A lone phenylalanine was the only aromatic residue at this site on the sporulation protein YabP from Clostridiaceae, a surface of strands and short loops. The binder was a 63-residue helical minibinder. All structures and binding outcomes described here were predicted by computation, and none was measured.

Target sequence: MESKKEMNVEEKKSNLTLQNRKKLQVSGVQEVISFNEEEIILSTSLGGLNIKGQNLKMNKLDVNNGELNITGTINSCIYRSNKKPEKKDTILSRLFR

Starting binder: SARALRFIRRFIELIISDIEEIRRILEGPLAGTEEGRRRIRRLLSFIENKAEIVINVIEQELQ

Here is the predicted structure of the unmutated complex.
């Protein structure tokens, strides 16, 4: 039996659903900025989203809805109002010159 | 779609970053150590997970 999703799935273009601190579903994902076992950084329709935890793993990405399923132990989910000024071209230039 | 291609590109970039980390371990002081081997094994698992997602995204676009 699926648990009830009390989150507002359809009120915004990006929603979070967290079950038992172990399963996190994020919709409205526009880009995956960083992904490792302890931290996932996403760009979403509502802004940047920093997810911290342990043993984080990506199970599924639904391209049509930008829906991402993450498993592991979730410690925090923090929206960032400021755009990260990652200079993607500059970073690559530094690495590969 | 352009959206799917962006996801694929980004995951491939993240895979390359994991490979670069493996190279740093093999060329650094942890080379040949048990800790170095454990870190490499974990990085290989991360690469496999990301590659599975890329394949899945490609399959979604082919159907």
């Amino acid at each position: 039996m699926e648990s009830k999703k009390e989150m507002n799935v359809e009120e915004k273009k990006s929603n979070l659903t967290l079950q038992n601190r172990k399963k996190l579903q994020v919709s409205g994902v526009q880009e995956v900025i960083s992904f490792n076992e302890e931290e996932i950084i996403l760009s979403t329709s509502l802004g940047g989203l920093n997810i911290k935890g342990q043993n984080l793993k990506m199970n599924k990405l639904d391209v049509n809805n930008g829906e991402l399923n993450i498993t592991g132990t979730i410690n925090s989910c923090i929206y960032r109002s400021n755009k990260k000024p990652e200079k993607k071209d500059t970073i690559l230039s530094r690495l590969f010159r | 779609s352009a959206r799917a291609l962006r996801f694929i590109r980004r995951f491939i970039e993240l895979i390359i970053s994991d490979i670069e980390e493996i190279r740093r371990i093999l060329e650094g002081p942890l080379a040949g150590t048990e800790e170095g081997r454990r870190r490499i094994r974990r990085l290989l698992s991360f690469i496999e997970n990301k590659a599975e997602i890329v394949i899945n995204v490609i399959e979604q676009e082919l159907q």

The binder's first helix lay against target residues V29 to I33 and reached across to M58, L61 and V63. Its second helix met that phenylalanine, F35, along with target E37 and the stretch from M58 to V63. Each design was made from, and compared with, the best one so far, called the parent.

## Design 1: position 14

L to Y at position 14 replaced a first-helix leucine that only grazed target V32, I33, S34 and F35. The binder's predicted hold on the target was weaker, and the leucine stayed. The tyrosine hydrogen-bonded to the target backbone from V32 to S34 and rested against V32, S34 and F35. These added contacts did not explain the decline.

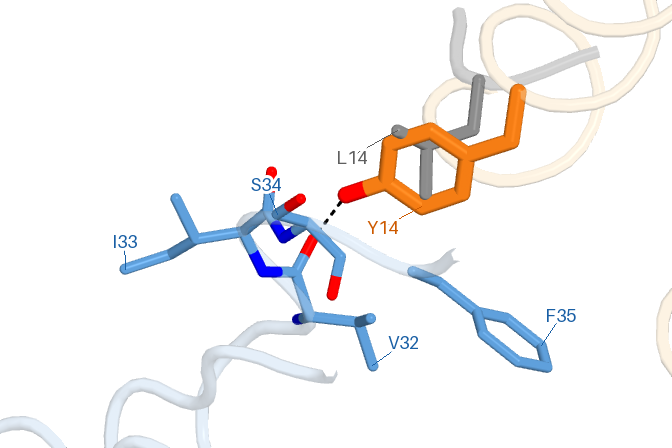
L to Y at position 14 beside target V32 to F35, with the old side chain gray, the new one orange and target residues blue. Throughout, dashed lines are the polar contacts of just the one model drawn; the text goes by what most predictions agree on, which may be fewer bonds.

## Design 2: positions 7 and 60

F to A at position 7 was paired with Q to W at position 60. On the first helix, F7 had touched target V29, Q30 and L61; on the second, Q60 had hydrogen-bonded to the backbone of target L61 and V63. Predicted affinity went down, and neither mutation was kept.

The alanine scarcely reached the target, the tryptophan leaned on target N64, and the backbone bonds from binder positions 3 and 60 disappeared. Lost packing, lost hydrogen bonds or both could have been responsible.

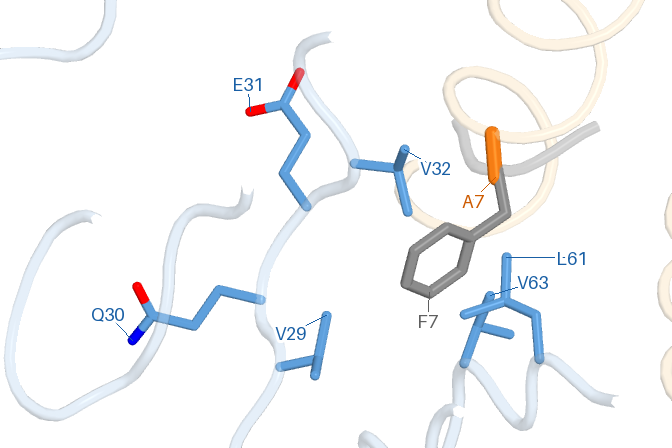
F to A at position 7, with target V29, Q30, L61 and V63.

## Design 3: position 57

V to W at position 57 enlarged a second-helix residue that sat against target L61 and V63. As modelled, the variant probably bound far less strongly, and it was dropped. The tryptophan kept both neighbours and bonded to the L61 backbone, but binder I53 lost target K60 and L61, and binder R3 lost its packing against V63. The large ring may have crowded its neighbours out.

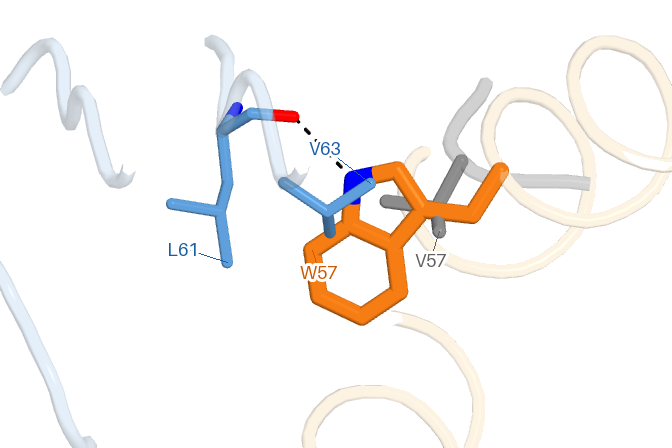
V to W at position 57, with target L61 and V63.

## Design 4: positions 7 and 14

F to W at position 7 and L to R at position 14 altered the ring lying on target V29, Q30 and L61 and the leucine skimming target V32 to F35. Computed binding was worse than that of the parent, which was retained.

The tryptophan added target E31 and V63, while the arginine formed a salt bridge with E31 and bonded to the backbone of V32 and I33. Binder R3 lost its bond to target V63. The contacts gave no clear cause, and neither mutation could be blamed alone.

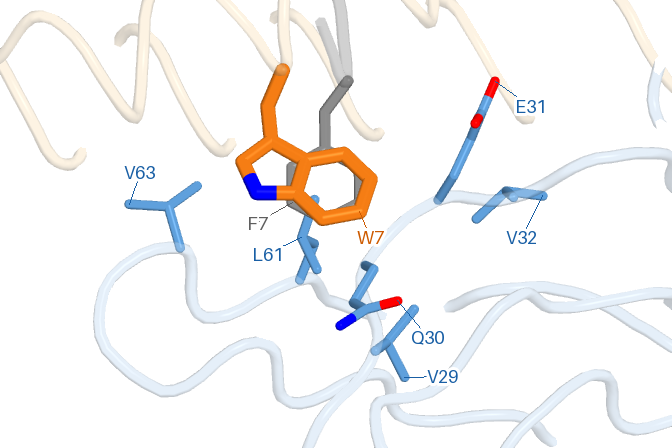
F to W at position 7, with target V29 to V32, L61 and V63.

## Design 5: positions 3 and 7

R to Q at position 3 accompanied F to H at position 7. Binder R3 had bonded to the backbone of target V29 and V63, a turn from where F7 met V29, Q30 and L61. Next to the parent, the variant was predicted to bind about equally well, and it was not adopted. The glutamine only brushed target V63 and the histidine packed against L61 alone, so the contacts left this tolerance unexplained.

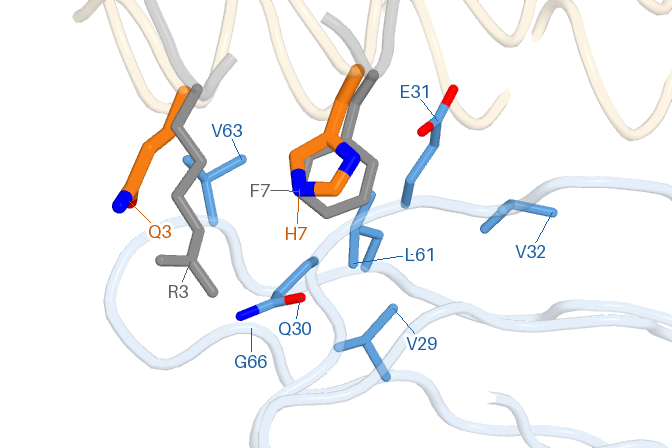
R to Q at position 3 and F to H at position 7, with target V29 to V32, L61 and V63.

## Design 6: position 14

L to A at position 14 trimmed the leucine that lightly touched target V32 to F35. The mutation was expected to weaken binding and was set aside. The alanine kept only a faint contact with target F35, although binder F7 and F11 gained packing. Since tyrosine had also fared worse, leucine's intermediate size and shape may have suited this space.

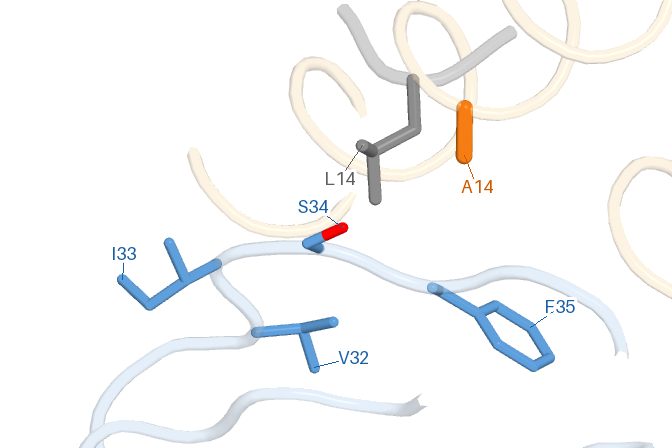
L to A at position 14, with target V32 to F35.

## Design 7: position 53

I to L at position 53 moved the branch point of a second-helix side chain lying on target M58, K60 and L61. The binder's modelled hold was essentially unchanged, and the parent stood. The leucine exchanged target L61 for F35, which suggested an even trade of one hydrophobic contact for another.

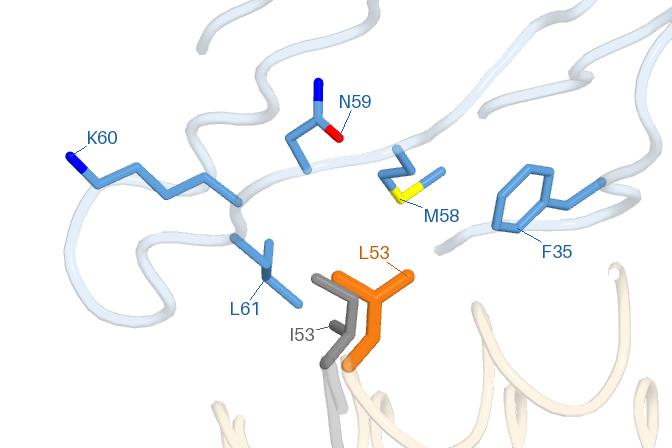
I to L at position 53, with target F35 and M58 to L61.

## Design 8: position 46

F to Y at position 46 added a hydroxyl to a second-helix ring resting against target E37. Predicted affinity went up, and this design became the parent. The tyrosine covered target N36 as well as E37, and binder R10 gained packing against target I33. A ring with a polar tip plausibly suited the asparagine and glutamate better than a wholly nonpolar one.

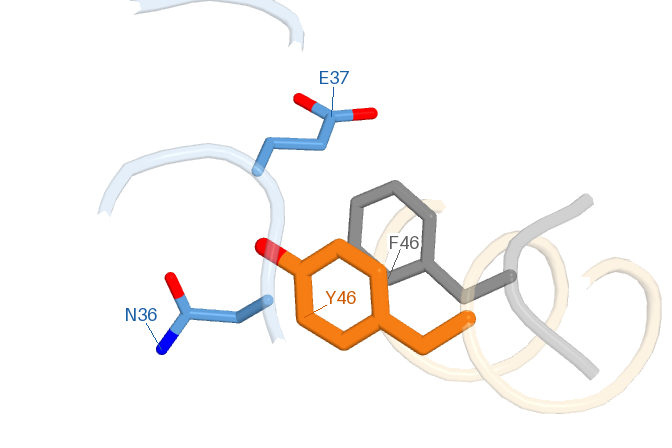
F to Y at position 46, with target N36 and E37.

## Design 9: position 11

F to K at position 11 replaced a first-helix ring that, in the new parent, nestled against target V32, M58 and L61. By prediction, the variant probably bound far less strongly, and it was discarded. The complex could not be modelled reliably, so the lysine's contacts were unknown. Placing a charge among three hydrophobic side chains was the likely cost.

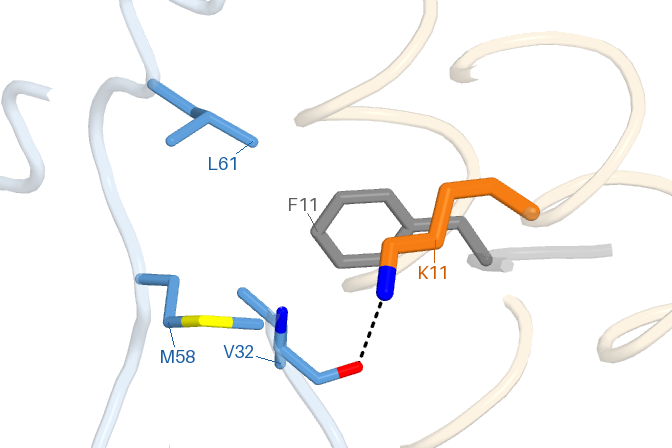
F to K at position 11, with target V32, M58 and L61.

## Design 10: position 57

V to F at position 57 put a ring where valine had met target L61 and V63. Predicted binding was far worse than that of the parent, and the valine remained. The phenylalanine touched the same pair, but binder I53 lost target K60 and binder Q60 lost its bond to the V63 backbone. Binder I16 newly met target L95. As with tryptophan, aromatic bulk here seemed to disturb the surrounding fit.

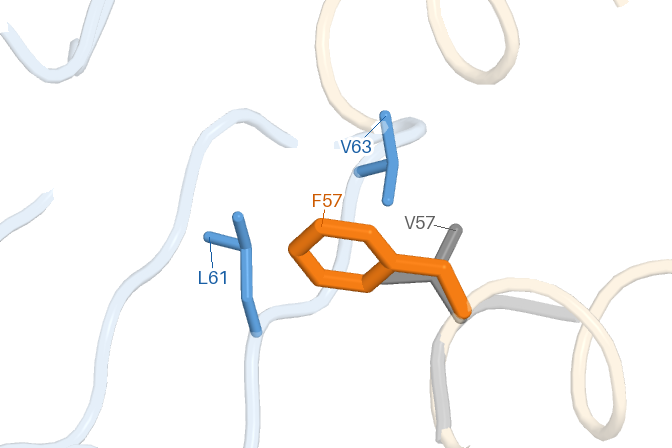
V to F at position 57, with target L61 and V63 and the old binder laid onto the new pose.

## Design 11: position 49

N to F at position 49 replaced a second-helix amide that hydrogen-bonded to the backbone of target M58. Next to the parent, the variant was computed to bind far worse, and it went no further. The ring lay against target F35 and M58 but could not supply the bond. Covering a polar backbone group without giving it a partner probably cost more than the packing returned.

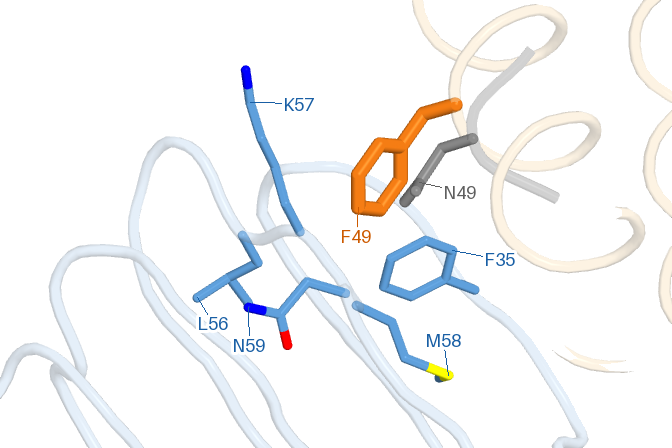
N to F at position 49, with target F35 and L56 to N59.

## Design 12: positions 17 and 53

S to G at position 17 came with I to M at position 53. The first-helix serine had no lasting target contact, while the isoleucine lay on target M58, K60 and L61. The pair was expected to improve binding greatly, and both mutations passed into the parent.

The methionine ran along target M58, N59 and K60. Binder N49 gained target F35 and binder Q60 gained packing against V63, while binder V57 lost L61. A flexible, unbranched side chain may have let the helix settle differently, but the glycine could also have contributed, and neither was tried alone.

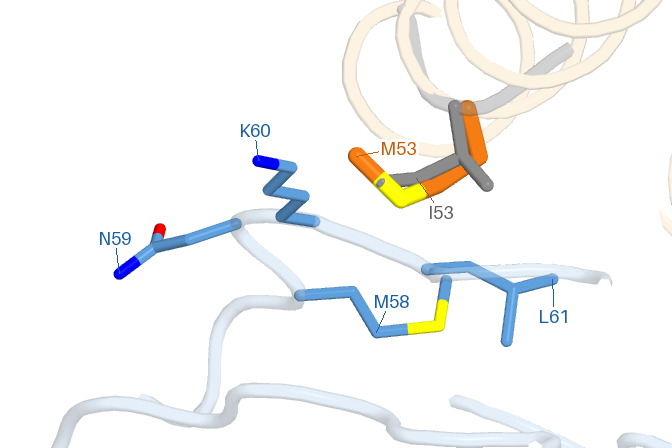
I to M at position 53, with target M58 to L61 and the old binder laid onto the new pose.

## Design 13: position 10

R to V at position 10 replaced a first-helix arginine that packed against target E31 and I33, formed a salt bridge with E31 and bonded to the backbone of V32 and I33. The binder's predicted hold was far weaker, so the arginine stayed. Valine retained only packing against E31, apparently lacking the reach, charge and hydrogen-bond donors that this strand favored.

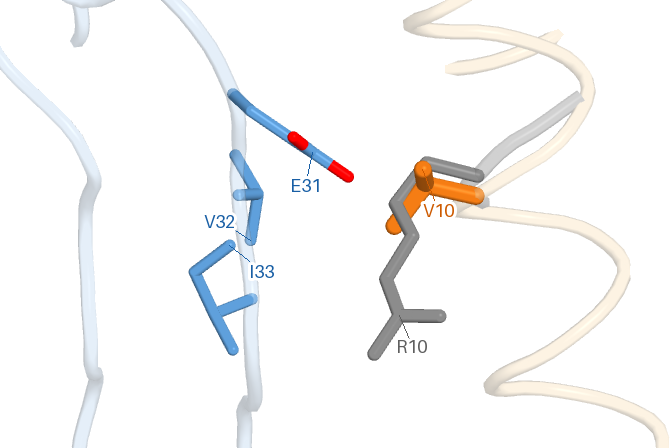
R to V at position 10, with target E31, V32 and I33.

## Design 14: position 49

N to D at position 49 put a charge on the residue that now touched target F35, K57 and M58 and bonded to the M58 backbone. Computed affinity fell sharply, and the mutation was rejected.

The aspartate formed a salt bridge with target K57 but lost M58, and binder Y46 lost its contact with F35 and its bond to E37. Like phenylalanine, aspartate has no side-chain hydrogen-bond donor, which pointed to asparagine's donor as the important feature.

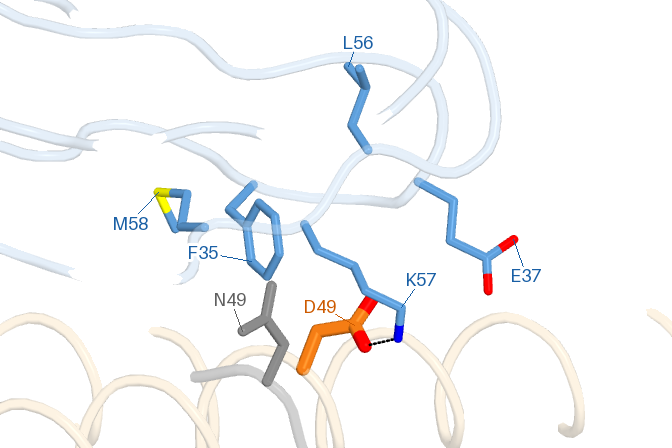
N to D at position 49, with target F35, E37, K57 and M58.

## Design 15: position 46

Y to E at position 46 replaced the tyrosine that covered target F35, N36 and E37 and bonded to the E37 backbone. In the model, the variant probably bound about as strongly, and the tyrosine was kept. Glutamate preserved all these contacts despite lying near the like charge of E37. A polar side chain of sufficient reach seemed to serve as well as a polar ring.

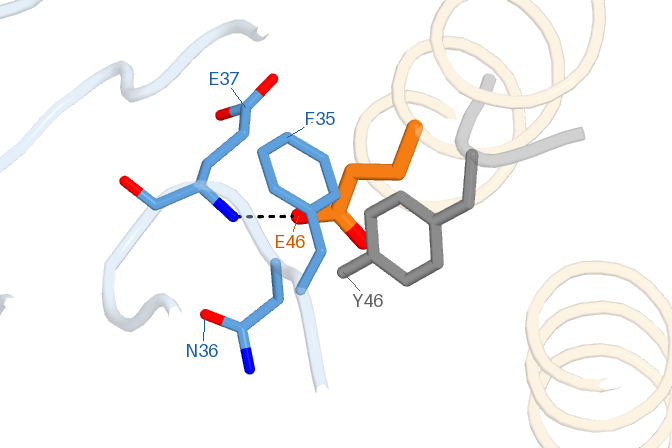
Y to E at position 46, with target F35, N36 and E37.

## Design 16: position 7

F to L at position 7 removed a ring that by now spanned target V29, Q30, E31, L61 and V63. Modelled binding was far worse than that of the parent, which stayed in place. Leucine reached only L61 and V63, and binder R10 lost its salt bridge with target E31. A flat ring may have mattered here, consistent with the earlier tolerance of histidine, although that design carried a second mutation.

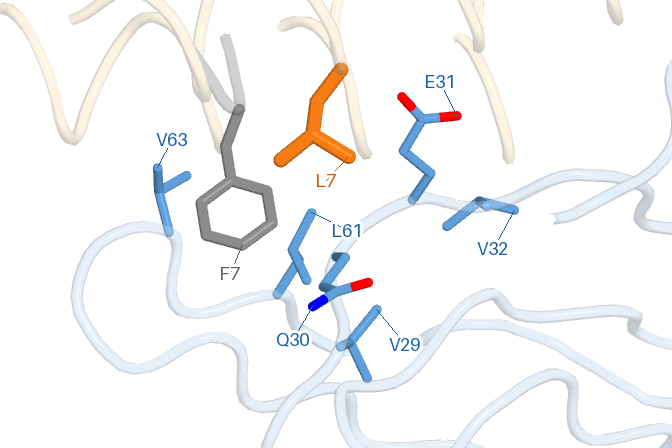
F to L at position 7, with target V29 to V32, L61 and V63.

## Design 17: position 50

K to L at position 50 removed the charge from a second-helix residue lying against target F35. Next to the parent, the variant was predicted to bind better, and it was adopted. Leucine kept the F35 contact, and binder M53 exchanged target N59 for L61. The lysine's original bond to the F35 backbone was already absent in the parent, so a nonpolar side chain probably covered the ring at a lower cost in shedding water.

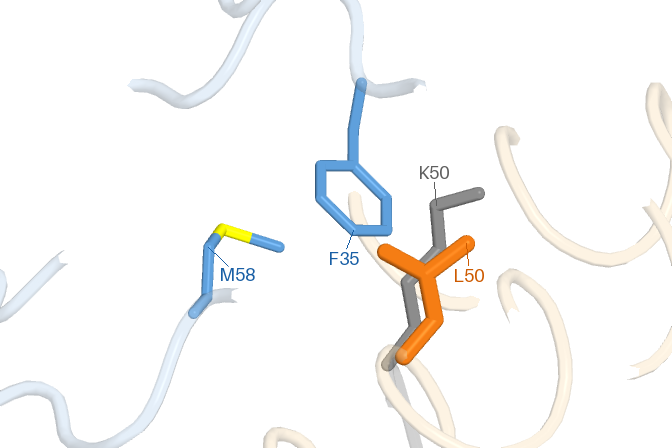
K to L at position 50, with target F35 and M58.

## The final design and the site's preferences

Design 17 was the best overall, with a confidently modelled interface and far better predicted binding than the start. It carried S to G at position 17, F to Y at position 46, K to L at position 50 and I to M at position 53.

Final binder: SARALRFIRRFIELIIGDIEEIRRILEGPLAGTEEGRRRIRRLLSYIENLAEMVINVIEQELQ

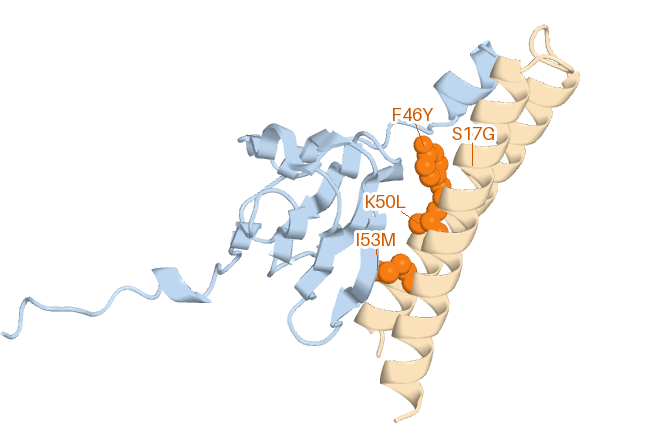
The whole final complex, with the target pale blue, the binder pale orange and side chains that differ from the start as orange spheres.

The predictions favored a hydrophobic centre flanked by side chains that bonded to the target's backbone. On the first helix, this meant phenylalanine at position 7, bridging target V29 to E31 with L61 and V63, and another at position 11, against V32, M58 and L61. The main polar anchors were binder R10, at target E31 to I33, and binder N49, at the backbone of target M58.

On the second helix, they favored a polar side chain with reach at position 46, beside target N36 and E37, and leucine at position 50, against F35. Methionine at position 53 was favored in combination with glycine at 17, and compact valine at position 57. They argued against aromatic bulk at 57, lysine at 11, a smaller aliphatic residue at 7, tyrosine or alanine in place of leucine at 14, and loss of the hydrogen-bond donors at 10 and 49, even in exchange for new packing or a salt bridge.